# Interface variants of a minibinder against a Glycomyces tetratricopeptide repeat protein

The target was a tetratricopeptide repeat protein from Glycomyces, possibly a single domain of it: MRYENITDDQIAAFIDSDARPRQIPEETRRLRDAEEMLALKDPLGALQFLAPLLRDHPDHPDVMLVAARAYFKSAQLNRALELTEKMVEANPADFYARLLLGRTLQRMGRAEEARGHLRMVNEIAE

The starting design was an 89-residue minibinder: PDLTGLSEEQQKAVMVVRRKDQLRRLDKAFLRKQEALLLEMWDLHFFGKPGDPAFKAEEKRILDATQSTIDKYDAFAAFIKEEIRINEQ

Predicted starting complex, target first:
């Protein structure tokens, strides 16, 4: 037998219950905030949000990528280079990491090294 | 509250207004709950390790909560809409 006794109290409990049954992990929120700061052309602000992620998750691919973009945009080219080299070593076929590595080398005046990486970007895209 | 001082038609009209407001609040609560669960799943897939047994358990929990929320919404919305239909006759 189907019994259905929907009450106003049951509906109210559904409506009034916490819409946050678990908190969005702080890591995801910080990464999203850092990306927003980059979109607002504030790479140093992005690095502020990234600091705990770089401490606790230094090898997470998404953390490294957003941090490398922030270092690149704030002209901290040695730090951007370190991260992009690490990302390419971990995944040699990482198209975006290799592109950022090549652009970082160009800004550092290391054009011949940059050309090698940018050539590889074209091969990966194929 | 107490509707005994109202005519039958007045009681029906008050009930329709209350039920339409209830449905609006139910819809908003449903959207908030589904958004929160979507963000939990997004986070699990971006930061979790699929080979970890805890990943599978958390994924199942989120999926079960999503379906439970849908099932409750569907039942409550259908009940409220039927109450509105009856009282507008």
């Amino acid at each position: 037998m189907r019994y259905e006794n929907i009450t106003d109290d049951q509906i109210a409990a559904f409506i009034d219950s916490d819409a946050r049954p678990r908190q969005i992990p702080e890591e995801t929120r910080r990464l999203r905030d850092a990306e927003e700061m980059l979109a607002l052309k504030d790479p140093l602000g992005a690095l502020q949000f990234l600091a705990p992620l770089l401490r606790d998750h230094p090898d997470h691919p998404d953390v490294m990528l957003v941090a490398a973009r922030a270092y690149f945009k704030s002209a901290q080219l040695n730090r951007a280079l370190e991260l992009t080299e690490k990302m390419v070593e971990a995944n040699p076929a990482d198209f975006y990491a290799r592109l950022l590595l090549g652009r970082t080398l160009q800004r550092m005046g290391r054009a011949e090294e940059a050309r090698g990486h940018l050539r590889m970007v074209n091969e990966i895209a194929e | 509250p107490d509707l005994t001082g109202l005519s039958e038609e007045q009681q029906k009209a008050v009930m329709v207004v209350r039920r339409k407001d209830q449905l609006r609040r139910l819809d908003k609560a449903f959207l908030r709950k589904q958004e929160a669960l979507l963000l939990e799943m997004w986070d699990l897939h971006f930061f979790g390790k699929p080979g970890d047994p805890a990943f599978k358990a958390e994924e199942k929990r989120i999926l079960d909560a999503t379906q439970s929320t849908i099932d409750k919404y569907d039942a409550f919305a259908a009940f409220i809409k039927e109450e509105i239909r009856i009282n507008e006759q």

Both binder helices met a hydrophobic patch formed by target Ile6, Ile11, Phe14 and Ile15. The first helix continued past target Pro25 and Thr28 toward a more polar region containing Glu27, Glu35, His60 and Asp62. All structures and binding effects described here were computed, not measured. Each variant was compared with its parent, the best design up to that point.

## The end of the first helix and the hydrophobic patch

The first variant had serine in place of binder Thr4, glutamate in place of Phe47 and lysine in place of Arg61. Thr4 lay in a loop without lasting contacts, Phe47 rested on target Glu27 and Thr28, and Arg61 sat against the like-charged target Arg22. Computed binding was essentially unchanged, and the parent was kept. Ser4 and Glu47 had no stable partners, and Lys61 only grazed target Arg20. New contacts elsewhere, including a salt bridge from binder Arg32 to target Asp18, may have offset the lost packing.

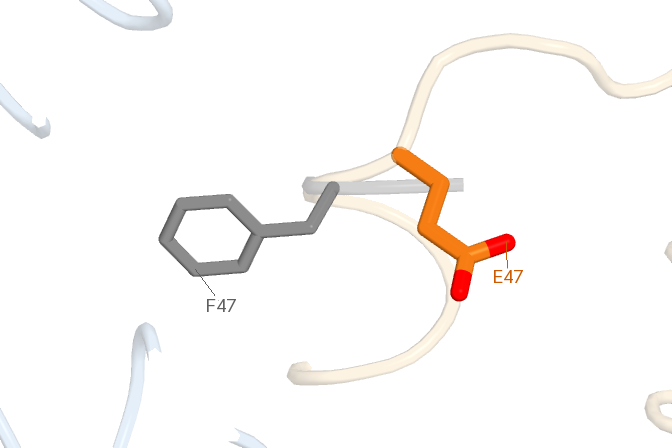
Glutamate (orange) in place of Phe47 (gray), with the parent overlaid on the new pose and no target residue (blue in other close-ups) near enough to draw. These views use one predicted model apiece and draw its polar contacts as dashes; a bond that most other predictions lack is treated as absent in the text.

Lysine went in place of both Phe47 and Phe76, with phenylalanine in place of Tyr73. On the second helix, Phe76 had covered target Ile6, Gln10, Ile11 and Phe14, while Tyr73 brushed Phe14. The variant ranked worse. It could not be placed reliably on the target, perhaps because burying a charge in the hydrophobic patch is costly.

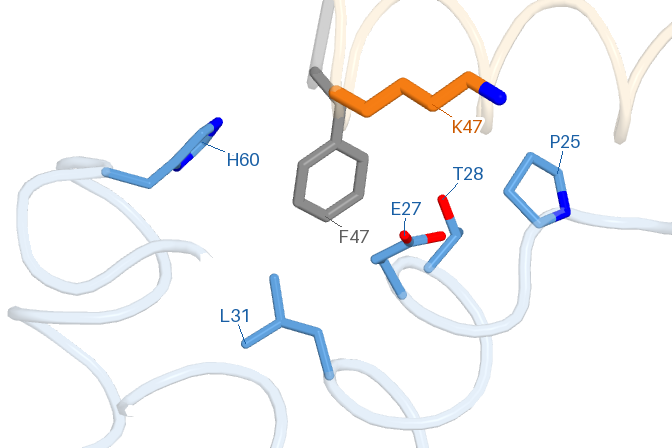
Lysine in place of Phe47, overlaid on the parent's pose near target Pro25, Glu27 and Thr28.

Another variant combined methionine in place of Phe30, threonine in place of Phe46 and tyrosine in place of Thr69. Phe46 had touched target His60 and Asp62, while Thr69 and, faintly, Phe30 met target Phe14. It ranked level with the parent and was set aside. Thr46 retained the backbone hydrogen bond to His60, which presumably needed no particular side chain, and Met30 and Tyr69 only skimmed Phe14.

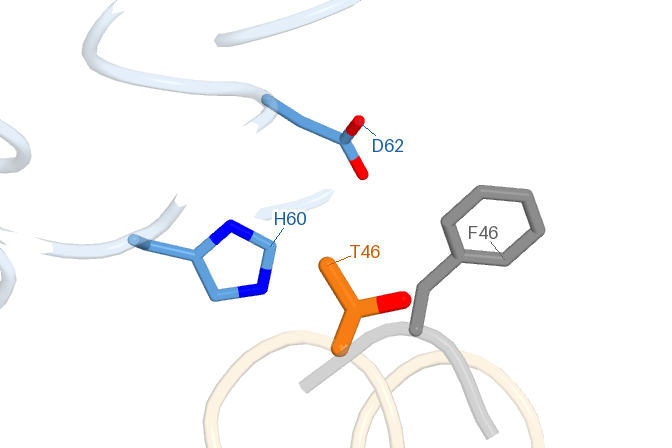
Threonine in place of Phe46, beside target His60 and Asp62.

Phenylalanine in place of Leu26, tryptophan in place of Phe76 and valine in place of Phe79 altered residues that together covered target Ile6, Gln10, Ile11, Phe14 and Ile15. Computed binding went down. No dependable pose emerged, so a poorer fit of shapes at the patch remained only a plausible cause.

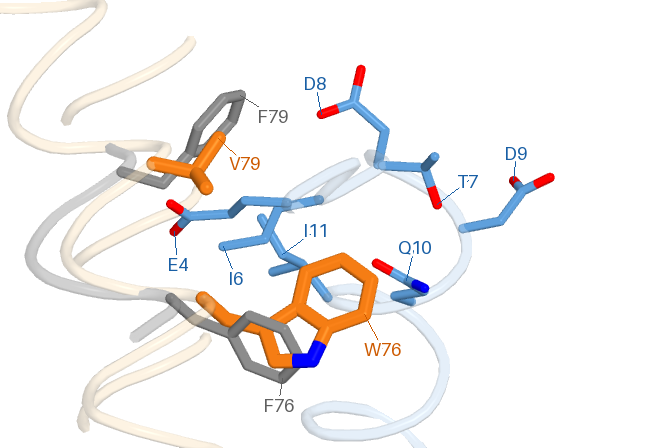
Tryptophan in place of Phe76 and valine in place of Phe79, overlaid on the parent's pose near target Ile6, Gln10 and Ile11.

## The first helix along target Thr28

Glutamate was introduced in place of binder Arg32, which had brushed target Ala19, and arginine in place of Phe47, the neighbour of target Glu27 and Thr28. This variant ranked far better and became the parent. Glu32 still only grazed Ala19, and Arg47 had no lasting partner. Binder Asp43 lost its hydrogen bond to Thr28, but Leu39 gained packing there, as did Trp42 against target Arg32 and Glu35. The benefit may have been indirect, through a better-seated helix, and could not be assigned to either mutation.

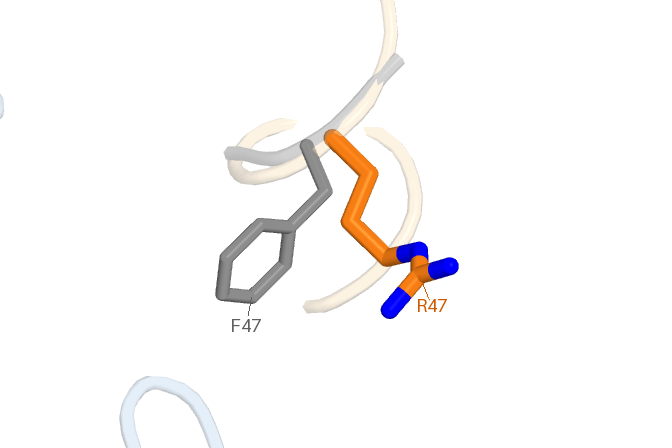
Arginine in place of Phe47, with the parent overlaid on the new pose and no target residue close enough to show.

Binder Trp42 now lay against target Thr28, Leu31, Arg32, Glu35 and Asp62. Lysine in its place was combined with alanine in place of Gln22 and tryptophan in place of Ile80. Both of those had touched target Ile11, and Gln22 also hydrogen-bonded to target Asp8. Computed binding fell sharply. No reliable pose was found; loss of the broad indole ring was a likely contributor, although the other mutations could also have mattered.

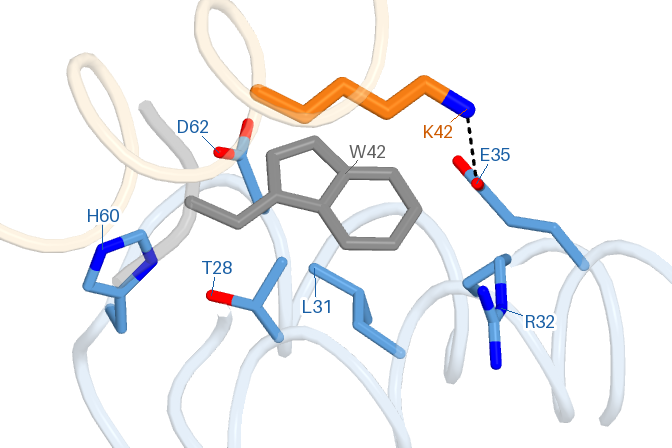
Lysine in place of Trp42, among target Thr28, Leu31, Glu35 and Asp62.

## The target's N-terminus and the region around Asp62

Glycine in place of Ala78, which had grazed target Met1, was paired with isoleucine in place of Glu82, which had no stable contact. The pair ranked far worse. Ile82 reached target Tyr3 and binder Arg47 paired with target Glu27, but Trp42 lost target His60 and Asp62, and Leu39 lost target Thr28. Glycine may have loosened the second helix and shifted the whole binder.

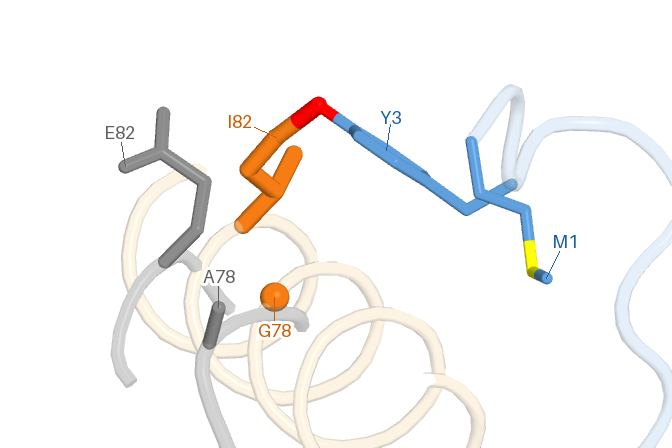
Isoleucine in place of Glu82 and glycine in place of Ala78, near target Met1 and Tyr3.

The next variant had tryptophan in place of Arg19, phenylalanine in place of Tyr73 and alanine in place of Phe79. Arg19 had formed a salt bridge with target Asp8, Tyr73 had skimmed target Phe14, and Phe79 had covered target Tyr3, Ile6 and Ile11. The ranking hardly moved, and the parent stayed. Ala79 still met Tyr3 and Ile6, while neither Trp19 nor Gln22 bonded to Asp8, suggesting that those polar links were dispensable.

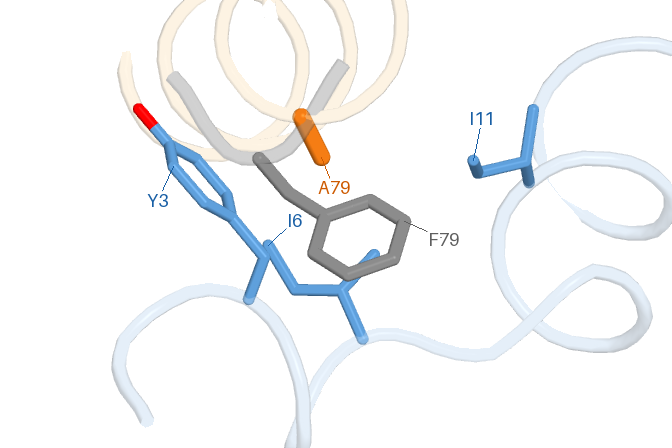
Alanine in place of Phe79, facing target Tyr3, Ile6 and Ile11.

Arginine was tried in place of Trp42, which spanned target Thr28 and Asp62, along with glutamate in place of Ala78, near target Met1. Computed binding declined. Yet Arg42 formed salt bridges with target Glu35 and Asp62, and Glu78 formed one with target Arg2. Charge pairs, which must compete with water, apparently did not make up for the tryptophan's packing.

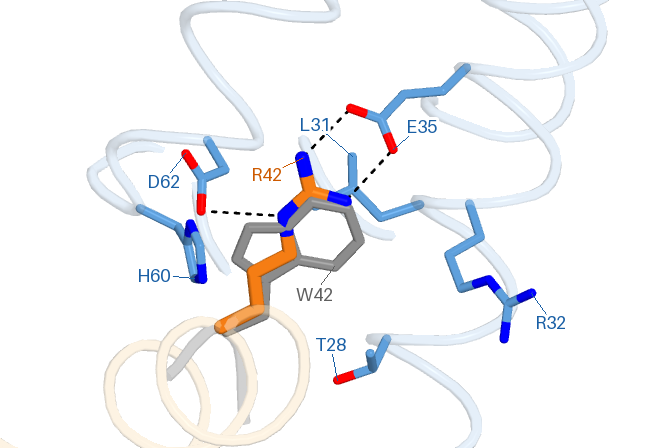
Arginine in place of Trp42, with target Leu31, Glu35, His60 and Asp62.

Tyrosine went in place of both His45 and Phe79, and glutamine in place of the unengaged Glu82. His45 had touched target His60 and Pro61 and hydrogen-bonded to Asp62, while Phe79 lay on target Tyr3, Ile6 and Ile11. The result ranked far below the parent. Tyr45 scarcely reached His60, Tyr79 lost Tyr3, and binder Trp42 parted from His60 and Asp62. The larger ring at position 45 may have displaced this end of the helix.

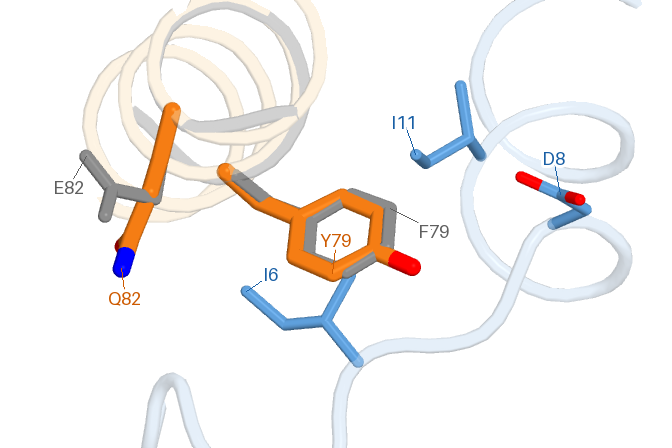
Tyrosine in place of Phe79 and glutamine in place of Glu82, with the parent overlaid on the new pose near target Ile6, Asp8 and Ile11.

## Target Glu35 and the isoleucines of the patch

Arginine in place of Leu38 was combined with threonine in place of Asp43 and leucine in place of Phe76. Leu38 had no regular partner, Asp43 rested on target Pro25, and Phe76 covered the hydrophobic patch. Computed binding went up, and all three mutations were carried forward. Arg38 formed a salt bridge with target Glu35, Thr43 hydrogen-bonded to target Thr28, and Leu76 retained target Ile6, Ile11 and Phe14. Binder Arg47 also paired with target Glu27. A more positive first helix plausibly suited this acidic surface.

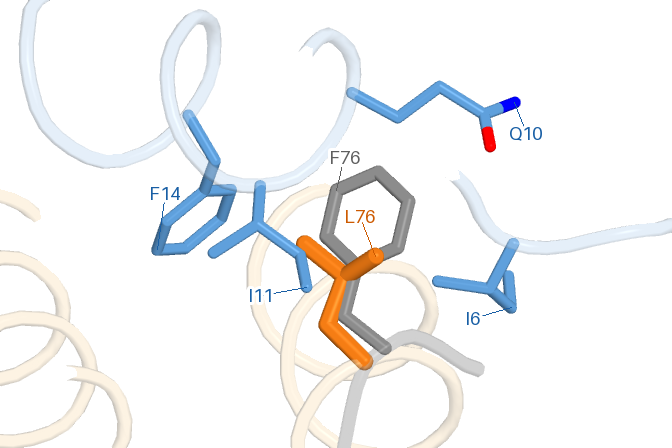
Leucine in place of Phe76, against target Ile6, Gln10, Ile11 and Phe14.

The new parent received serine in place of Phe30, valine in place of Arg38 and isoleucine in place of Phe79. Phe30 had packed against target Phe14, Arg38 had paired with target Glu35, and Phe79 had met target Ile6 and Ile11. The variant ranked far worse. Without a trustworthy pose the cause was uncertain, though two aromatic rings and a pairing charge had been removed together.

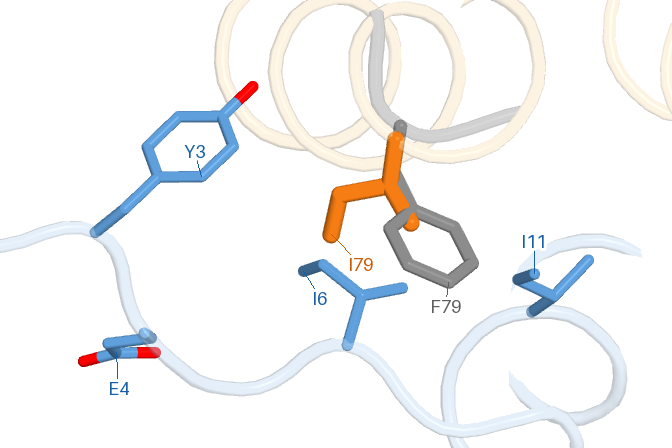
Isoleucine in place of Phe79, overlaid on the parent's pose near target Tyr3, Ile6 and Ile11.

Tyrosine in place of Arg38 and valine in place of Phe79 again changed the partners of target Glu35, Ile6 and Ile11. Computed binding dropped steeply. The pose was unresolved, as in every variant with a beta-branched residue at position 79. Such side chains tend to suit helices poorly, but their effect was never isolated.

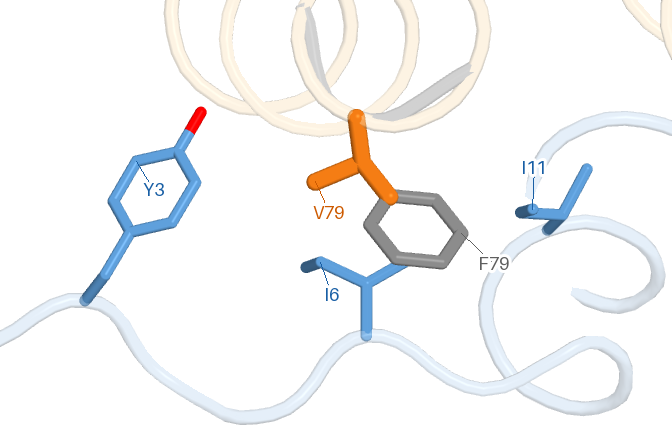
Valine in place of Phe79, overlaid on the parent's pose beside target Tyr3, Ile6 and Ile11.

## Packing around target Phe14 and Thr28

Valine went in place of both Leu26 and Thr43, and histidine in place of Phe79. On the target, Leu26 had touched Phe14 and Ile15, Thr43 had met Pro25 and Thr28, and Phe79 had covered Ile6 and Ile11. This combination ranked worse. Val26 kept its partners, but Val43 lacked the hydroxyl that had bonded to Thr28, and His79 lost Ile11. Either loss could have contributed.

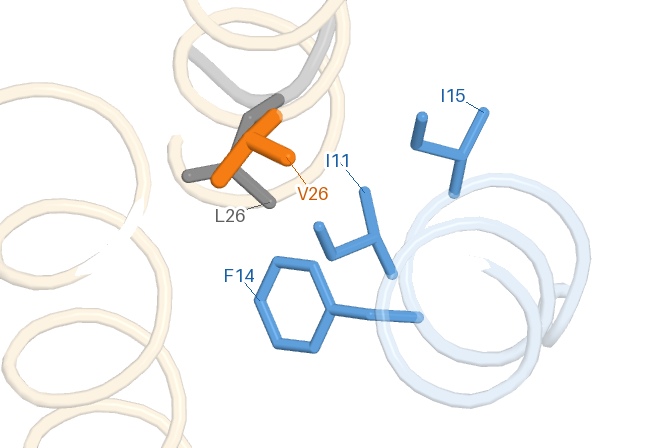
Valine in place of Leu26, near target Ile11, Phe14 and Ile15.

Methionine in place of Leu39, which lay on target Ile24 and Thr28, accompanied asparagine in place of His45, beside target His60 and Pro61. Computed binding held steady, and the parent was retained. Met39 exchanged Ile24 for target Arg32, and Asn45 kept both neighbours, so these positions seemed to tolerate similar chemistry without added bulk.

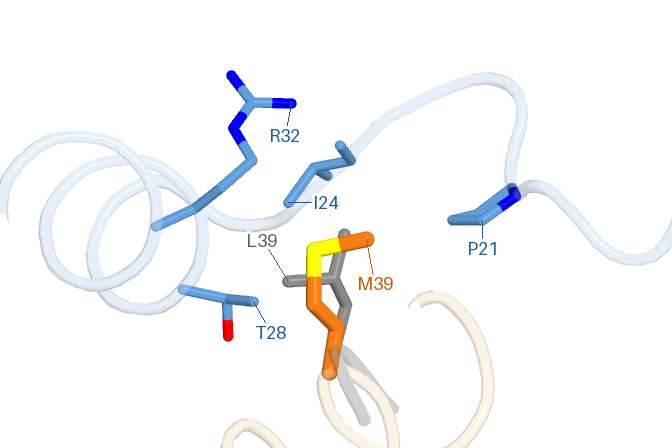
Methionine in place of Leu39, with target Pro21, Ile24, Thr28 and Arg32.

Phenylalanine was returned in place of Leu76, on the hydrophobic patch, with leucine in place of Ala78, which had brushed target Tyr3. The variant ranked about the same and was not adopted. Phe76 regained target Gln10, Leu78 found no lasting partner, and binder Ala29 lost target Phe14. This suggested that the earlier gain owed more to Arg38 or Thr43 than to Leu76.

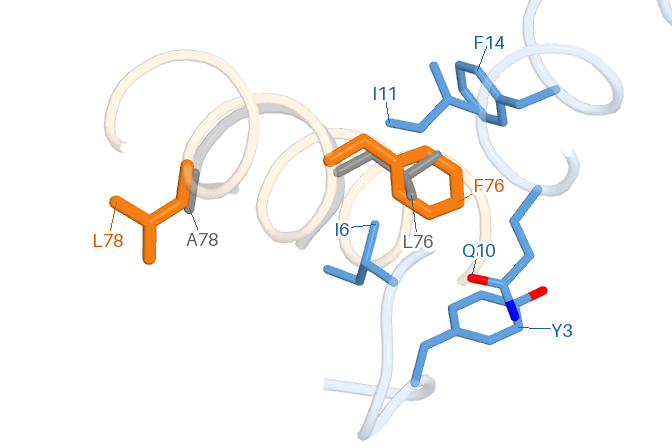
Phenylalanine in place of Leu76 and leucine in place of Ala78, near target Tyr3, Ile6, Gln10 and Phe14.

## The interface as a whole

The best design ranked far better than the start and carried Glu32, Arg38, Thr43, Arg47 and Leu76: PDLTGLSEEQQKAVMVVRRKDQLRRLDKAFLEKQEALRLEMWTLHFRGKPGDPAFKAEEKRILDATQSTIDKYDALAAFIKEEIRINEQ

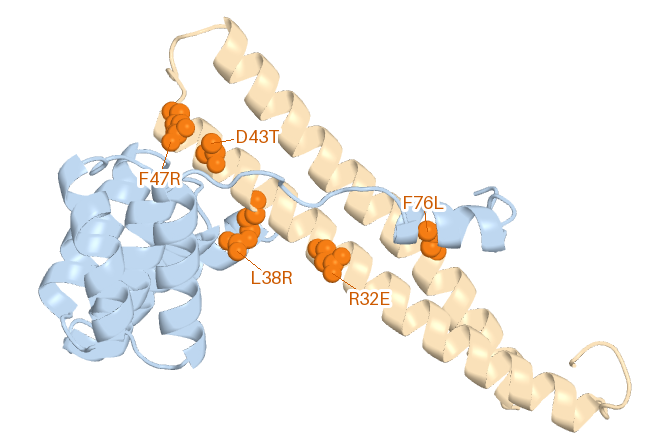
The final complex, with the target pale blue, the binder pale orange and side chains that differ from the start as orange spheres.

The predictions favored a binder that covered both ends of the site. At the hydrophobic patch, this meant leucine or phenylalanine at binder position 76, surrounded by nonpolar Leu26, Phe30, Phe79 and Ile80. At the polar end, they favored tryptophan at position 42, a flexible hydrophobic residue at 39, a small hydrogen-bonding residue at 43, and histidine or asparagine at 45. Arginines at 38 and 47 complemented target Glu35 and Glu27.

The predictions disfavored variants with a charge at binder position 42 or 76, tryptophan at 76, tyrosine at 45, glycine at 78, or beta-branched or polar aromatic residues at 79, where alanine was tolerated. Because mutations were always made in groups, these preferences remained inferences. Overall, added salt bridges accompanied better computed binding only where the main hydrophobic packing was preserved.